Side-chain replacements in a minibinder against a transglycosylase

The surface of the transglycosylase covered by the binder comprised a largely hydrophobic patch, formed by strands, loops and a short helix near the amino terminus, and an adjoining helical region rich in charged and polar side chains. The binder was a helical protein of 77 residues. All structures and effects reported here were computed rather than measured, and real binding may differ.

Target sequence: MNEIICDKCAATFTPDMIEIQNRVITQDEEHNDIIEQYYECPICGTHYTITITDRVQRIAIQKRRQLQTAVKNAIRARRPARAQTYKNKEKELADDIQARAKMLKEQYAEYTEE

Starting binder sequence: QLPRDVIQAYKNAAAKLGSKDAMELALELERLYDKYGLKSKKARKAMKLVSNLYEASGGKLSSAELMIFIQKVIKYI

Co-folded model of the target and the binder:
């Protein structure tokens, strides 16, 4: 049984009852949106943040996808050394994205509690 | 990103979390993908959405989040 327990109201629900939502929670000093993706307990409405992104994070995610495409193109062109160079860059960027995701959740936690 | 790679990432994440429920859903997604592919526009859109969210989280999802993401794709296959 694929059940999720809300830690606030102890109700159980199934993942198919959940809609992933997004909202702008604030803006940075350069007026770029800070965006939260979240869901709510379908029983009590308790708010659960999935991720928070800023402009730097959103750009990094797009750049990582470009690097993934570059790896595929290099493989298709039979250039394994080039493919490995792009793969290494992609992994470094993935690590940066992971670290920033953690930082953004901590930095903007107070904006999600209301 | 290839759908098979995303499914494998979900299986790996479920294993790291020790979540039998998330692993069950990931295996069900794999079986459905093997049988039906992602022919529905809704299924392809759902896969893209959850892949973006997984990446934006840095690949660190709770068991609940992982199950929600997988179920979103299963719904439309």
């Amino acid at each position: 049984m694929n059940e999720i327990i809300c830690d606030k109201c102890a109700a159980t629900f199934t993942p198919d009852m959940i809609e992933i939502q997004n909202r702008v929670i604030t803006q940075d000093e350069e007026h770029n949106d800070i965006i939260e993706q979240y869901y709510e307990c379908p029983i009590c409405g308790t708010h659960y943040t999935i991720t928070i992104t800023d402009r730097v994070q959103r750009i990094a995610i797009q750049k990582r996808r470009q690097l993934q495409t570059a790896v595929k193109n290099a493989i298709r062109a039979r250039r394994p050394a080039r493919a490995q160079t792009y793969k290494n860059k992609e992994k470094e960027l993935a690590d940066d994205i992971q670290a920033r995701a953690k930082m953004l959740k901590e930095q903007y936690a107070e904006y999600t509690e209301e | 990103q290839l759908p098979r790679d995303v499914i494998q990432a979900y299986k790996n994440a479920a294993a790291k979390l020790g979540s039998k429920d998330a692993m069950e859903l990931a295996l069900e997604l794999e079986r459905l993908y093997d049988k039906y592919g992602l022919k529905s526009k809704k299924a392809r859109k759902a896969m893209k959405l959850v892949s973006n969210l997984y990446e934006a989280s840095g690949g660190k999802l709770s068991s609940a989040e992982l199950m929600i993401f997988i179920q979103k794709v299963i719904k439309y296959i």

In the starting model, the binder's fourth helix lay across target Ile4, Pro15, Ile18, Ile20, Tyr39 and Ile50, while its third helix reached target Gln57, Ile61, Arg64 and Arg65. Each candidate carried binder replacements made on the best design so far and was compared with that design.

1. With L53I, predicted affinity rose. In the third helix, both leucine and isoleucine rested against target Ile20 and Gln37. The β-branched side chain may have fitted this spot better, although the unchanged partners did not explain the gain. Ile53 was carried forward.

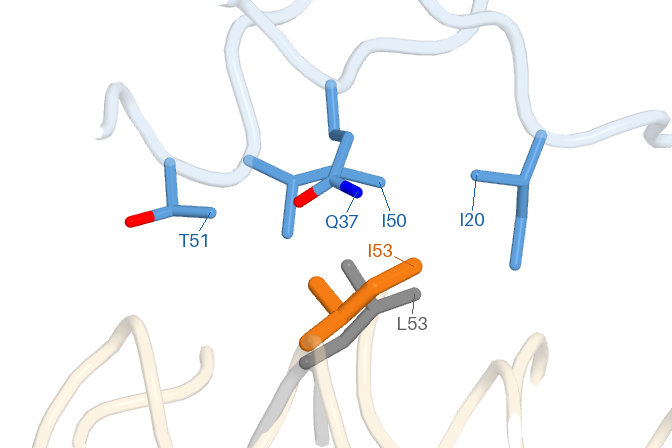
L53I beside target Ile20, Gln37, Ile50 and Thr51, with the old side chain in gray, the new in orange and target residues in blue. In every panel, a dashed line is a polar contact in that particular model; only those that persist from model to model count as bonds in the text.

2. L61V+M67R+F69Y was expected to be a much weaker binder and was set aside. Loop residue Leu61 had only grazed target Ile50, but in the fourth helix Met67 had covered target Ile4 and Pro15, and Phe69 target Ile20 and Ile50. The candidate could not be placed reliably. Adding a charge and a hydroxyl to a nonpolar patch was a plausible cause, though no replacement was isolated.

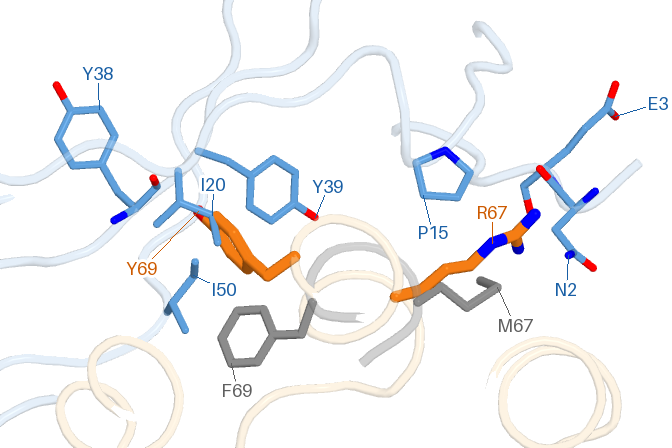
M67R and F69Y laid onto the earlier design's pose, near target Pro15, Ile20, Tyr39 and Ile50.

3. F69L raised predicted affinity and was retained. The phenyl ring had contacted target Ile20 and Ile50, whereas leucine only brushed Ile20, and binder Ala56 now settled against target Thr51. The smaller side chain may have let the neighbouring helix seat more closely.

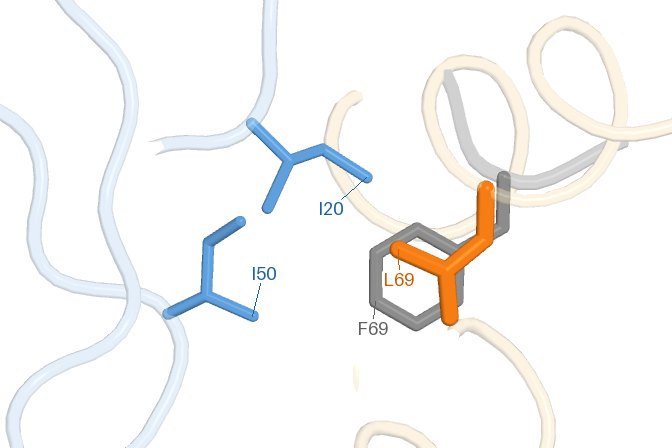
F69L with target Ile20 and Ile50.

4. D5E left predicted affinity essentially unchanged. Either acid at this first-helix position formed a salt bridge with target Lys72, so the extra methylene apparently added nothing. Asp5 stayed.

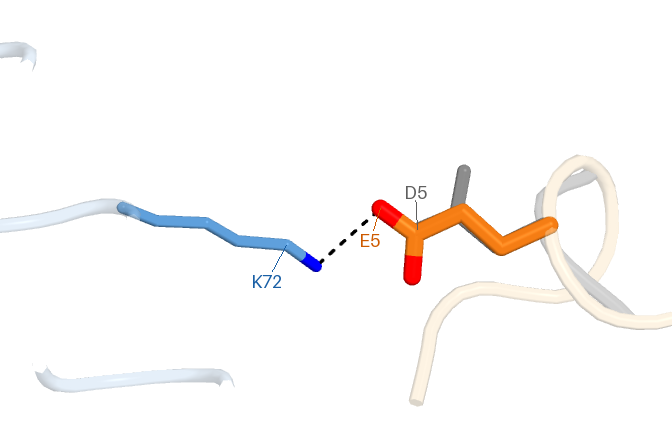
D5E with target Lys72.

5. Predicted affinity fell sharply with E65F, which was dropped. Glu65, in the fourth helix, had leaned on target Ile50; phenylalanine also reached target Tyr39, Tyr48 and Thr49. Broader contact thus brought no benefit, perhaps because the site favoured a flexible, charged side chain.

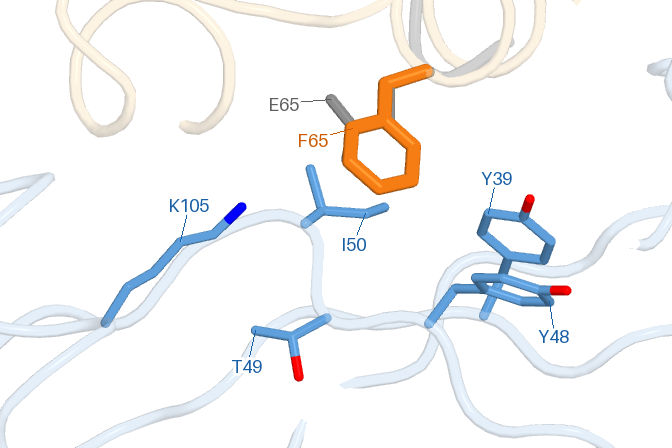
E65F among target Tyr39, Tyr48, Thr49, Ile50 and Lys105.

6. L25M made no appreciable difference to predicted affinity. In the second helix, methionine preserved the leucine's contact with target Asn2 and extended to target Pro15. A flexible chain of similar size seemed to be tolerated, and Leu25 remained.

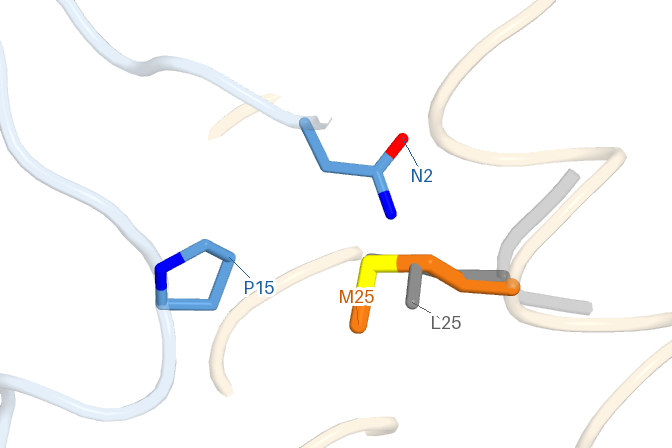
L25M with target Asn2 and Pro15.

7. S57A+K60N+Q71M was expected to bind about as well as the best design so far and was not adopted. Position 57 stayed at the fringe of target Thr51 and Ala101, while the shorter Asn60 in the loop largely withdrew from target Gln98. Met71, like glutamine, lay against target Pro15 and Asp16, and binder Ala56 lost its packing with target Thr51. These changes were either minor or offset one another.

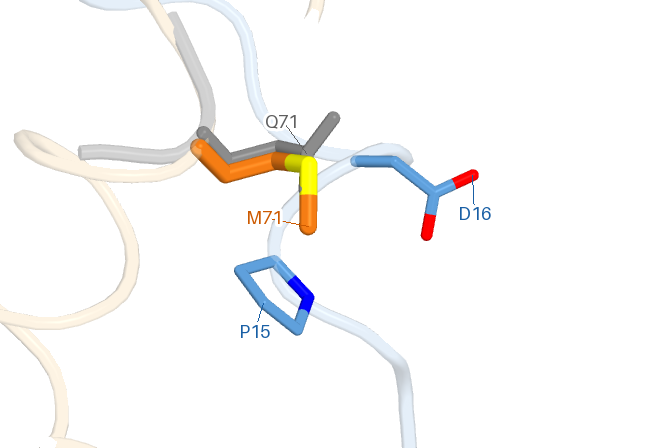
Q71M with target Pro15 and Asp16.

8. L25F caused a large fall in predicted affinity and was discarded. Unlike leucine, the ring had no lasting contact with target Asn2, and it found no other partner. Binder Tyr10, Asp21 and Ala22 gained hydrogen bonds to the target's amino-terminal residues, but binder Asp21 lost its packing with target Asn2, Met67 its contact with target Pro15, and Asp5 its salt bridge with target Lys72. Such scattered changes suggested that the rigid ring shifted the binder.

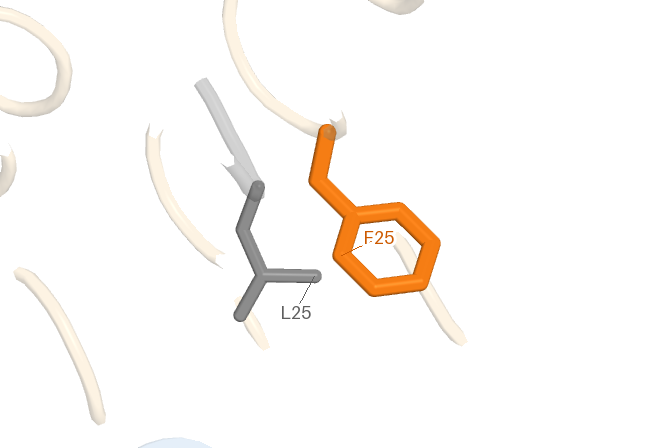
L25F with the old binder laid onto the new pose and no target residue close enough to be drawn.

9. Predicted affinity held level with A56S, and Ala56 was kept. Serine maintained the backbone hydrogen bond from the third helix to target Gln57, which required no particular side chain. Packing with target Thr51 disappeared, as did the hydrogen bond from binder Asn52 to target Arg65, at no evident net cost.

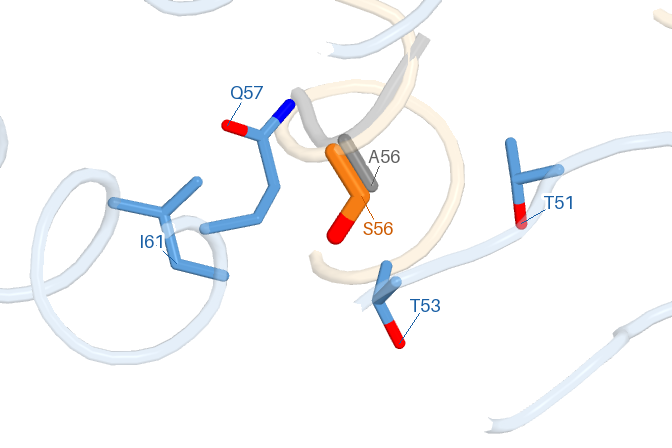
A56S near target Thr51, Thr53, Gln57 and Ile61.

10. E65I was expected to give a weaker binder, so Glu65 remained. Both side chains touched target Ile50, leaving the loss unexplained by contacts. Since aromatic and aliphatic replacements had both fared poorly, the carboxylate probably mattered, perhaps through solvation or attraction to nearby target Lys105.

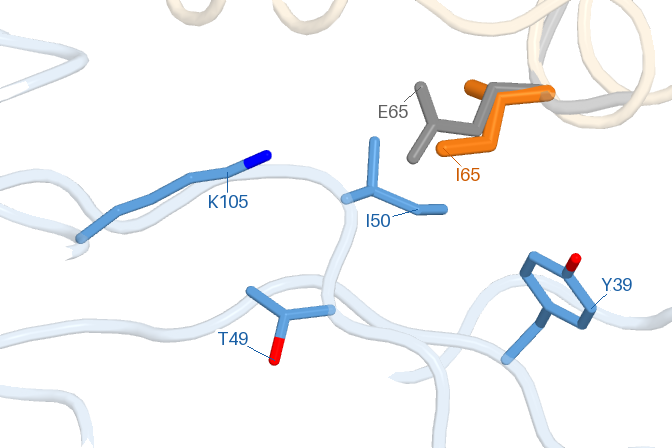
E65I near target Tyr39, Thr49, Ile50 and Lys105.

11. E55W lowered predicted affinity and was not kept. Glu55, in the third helix, had lain against target Ile61 and formed a salt bridge with target Arg65. Tryptophan exchanged both for packing against target Arg64, apparently a poor substitute for an acid facing this basic helix.

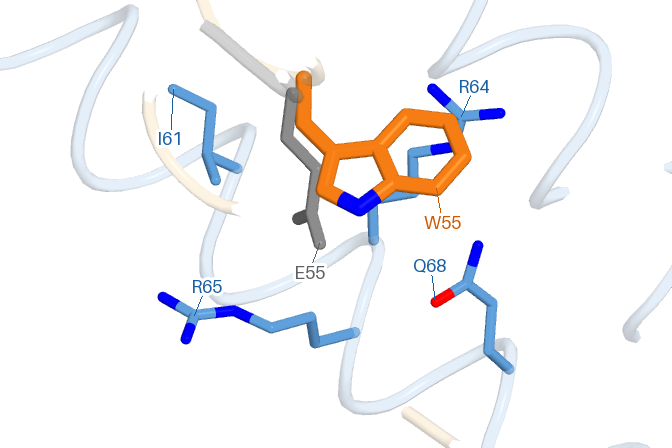
E55W facing target Ile61, Arg64, Arg65 and Gln68.

12. For E24W+A56S+S57Y, predicted affinity fell steeply, and the candidate was dropped. Glu24 had skimmed target Asn2, Ala56 had engaged target Thr51 and Gln57, and Ser57 had lightly touched target Thr51 and Ala101. No dependable arrangement of the new complex emerged. Because A56S alone was neutral, crowding by one or both aromatic rings seemed the likelier cause.

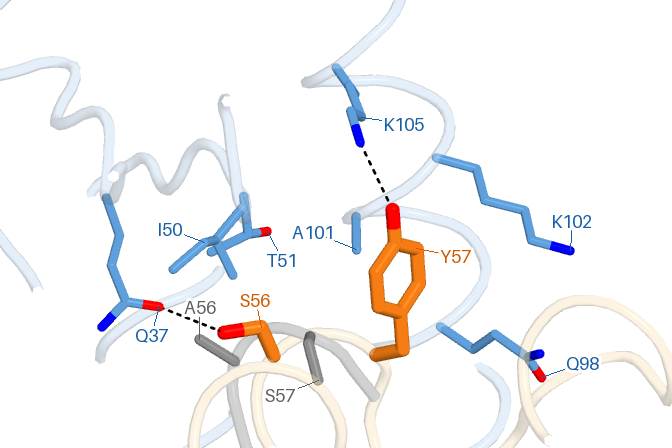
A56S and S57Y near target Gln37, Ile50, Thr51, Gln98 and Ala101.

13. D5E+S57A+I68V had little effect on predicted affinity and was not carried forward. Positions 5 and 57 kept their partners. Ile68, central to the fourth helix, had spanned target Ile4, Pro15, Ile18, Ile20 and Tyr39, of which valine reached only Ile18 and Ile20. New hydrogen bonds from binder Asp21 and Glu24 to target Asn2 may have compensated.

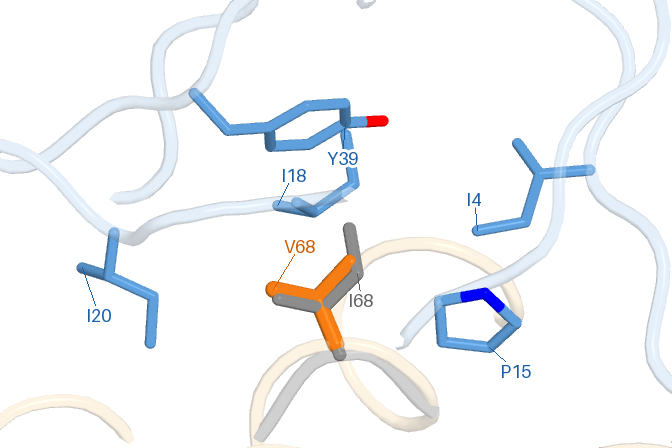
I68V among target Ile4, Pro15, Ile18, Ile20 and Tyr39.

14. V50T+K72Q+Y76R was expected to be a stronger binder and became the best design so far. Binder position 50 made no persistent target contact before or after. In the fourth helix, Gln72 gave up the lysine's salt bridge with target Glu19, stayed against target Ile20 and hydrogen-bonded to the backbone of target Ile18. Arg76 paired with target Glu19, whereas tyrosine had lacked a stable partner. Binder Lys75 also bonded to the Ile18 backbone, and Leu69 closed onto target Ile20. Fuller engagement of this target loop probably explained the gain, though no single replacement could be credited.

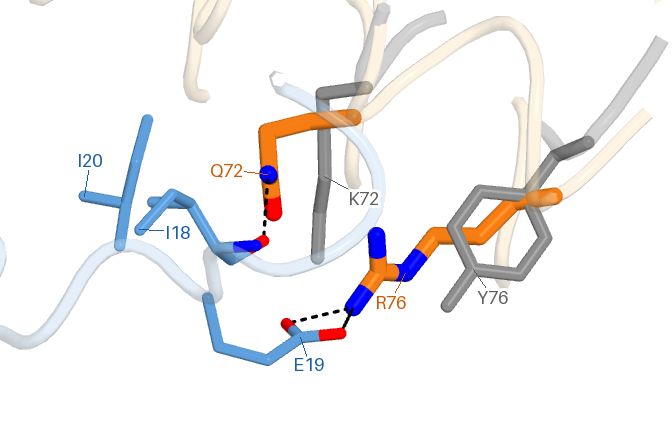
K72Q and Y76R along target Ile18, Glu19 and Ile20.

15. A56M left predicted affinity about where it was, and alanine stayed. Methionine kept the backbone hydrogen bond to target Gln57 and added packing with target Thr53, Gln57, Arg58 and Ile61, while binder Glu55 switched its salt bridge from target Arg64 to Arg65. The site apparently had room for a longer side chain without rewarding it.

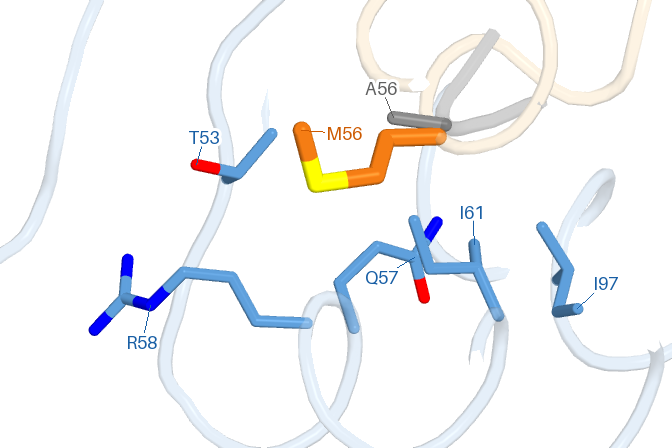
A56M among target Thr53, Gln57, Arg58, Ile61 and Ile97.

16. D5M+A64E+I68R was predicted to be a far weaker binder and was set aside. Asp5 had paired with target Lys72, Ala64 had sat against target Ile4, and Ile68 had occupied the centre of the hydrophobic patch. The candidate's position on the target was uncertain. Charges directed into that patch were a likely cause, although removing the acid at position 5 may have contributed.

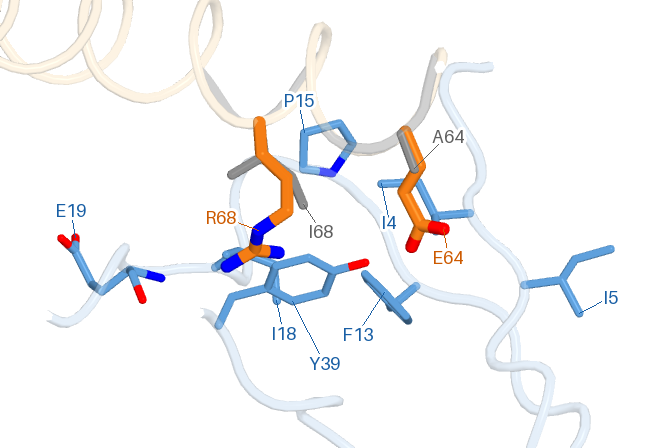
I68R and A64E laid onto the earlier design's pose, near target Ile4, Pro15, Ile18 and Tyr39.

The best design overall was candidate 14, which carried V50T+L53I+F69L+K72Q+Y76R relative to the start. Its predicted affinity was far higher than that of the starting design, and its interface was modelled with confidence.

Final binder sequence: QLPRDVIQAYKNAAAKLGSKDAMELALELERLYDKYGLKSKKARKAMKLTSNIYEASGGKLSSAELMILIQQVIKRI

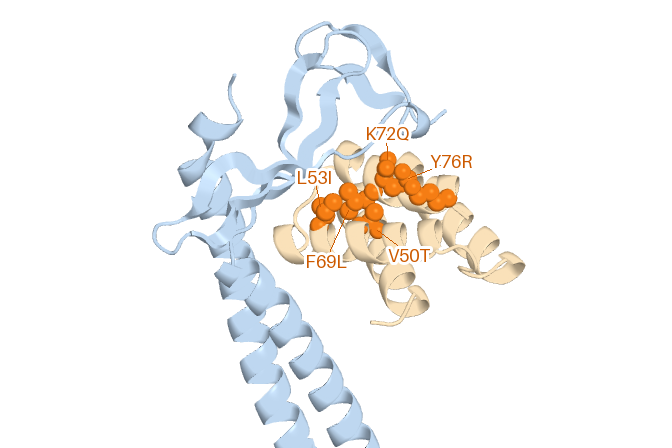
The whole final complex, with the target in pale blue, the binder in pale orange and side chains that differ from the start as orange spheres.

Taken together, the predictions favoured nonpolar, nonaromatic side chains over the target's hydrophobic patch: binder Ile53, Ala64, Met67, Ile68 and Leu69, with valine tolerated at 68 in one combination. Around this core they favoured acids at binder positions 5 and 55, facing target lysine and arginine, and glutamate over hydrophobic residues at 65. The target loop at Ile18 and Glu19 was best matched by hydrogen-bond donors and positive charge, supplied jointly by binder Gln72, Lys75 and Arg76. Position 56, which bonded through its backbone, accepted alanine, serine or methionine. The predictions disfavoured the aromatic replacements at 25, 55 and 65 and, on evidence from combinations only, charges within the hydrophobic patch and bulky rings at 24 or 57.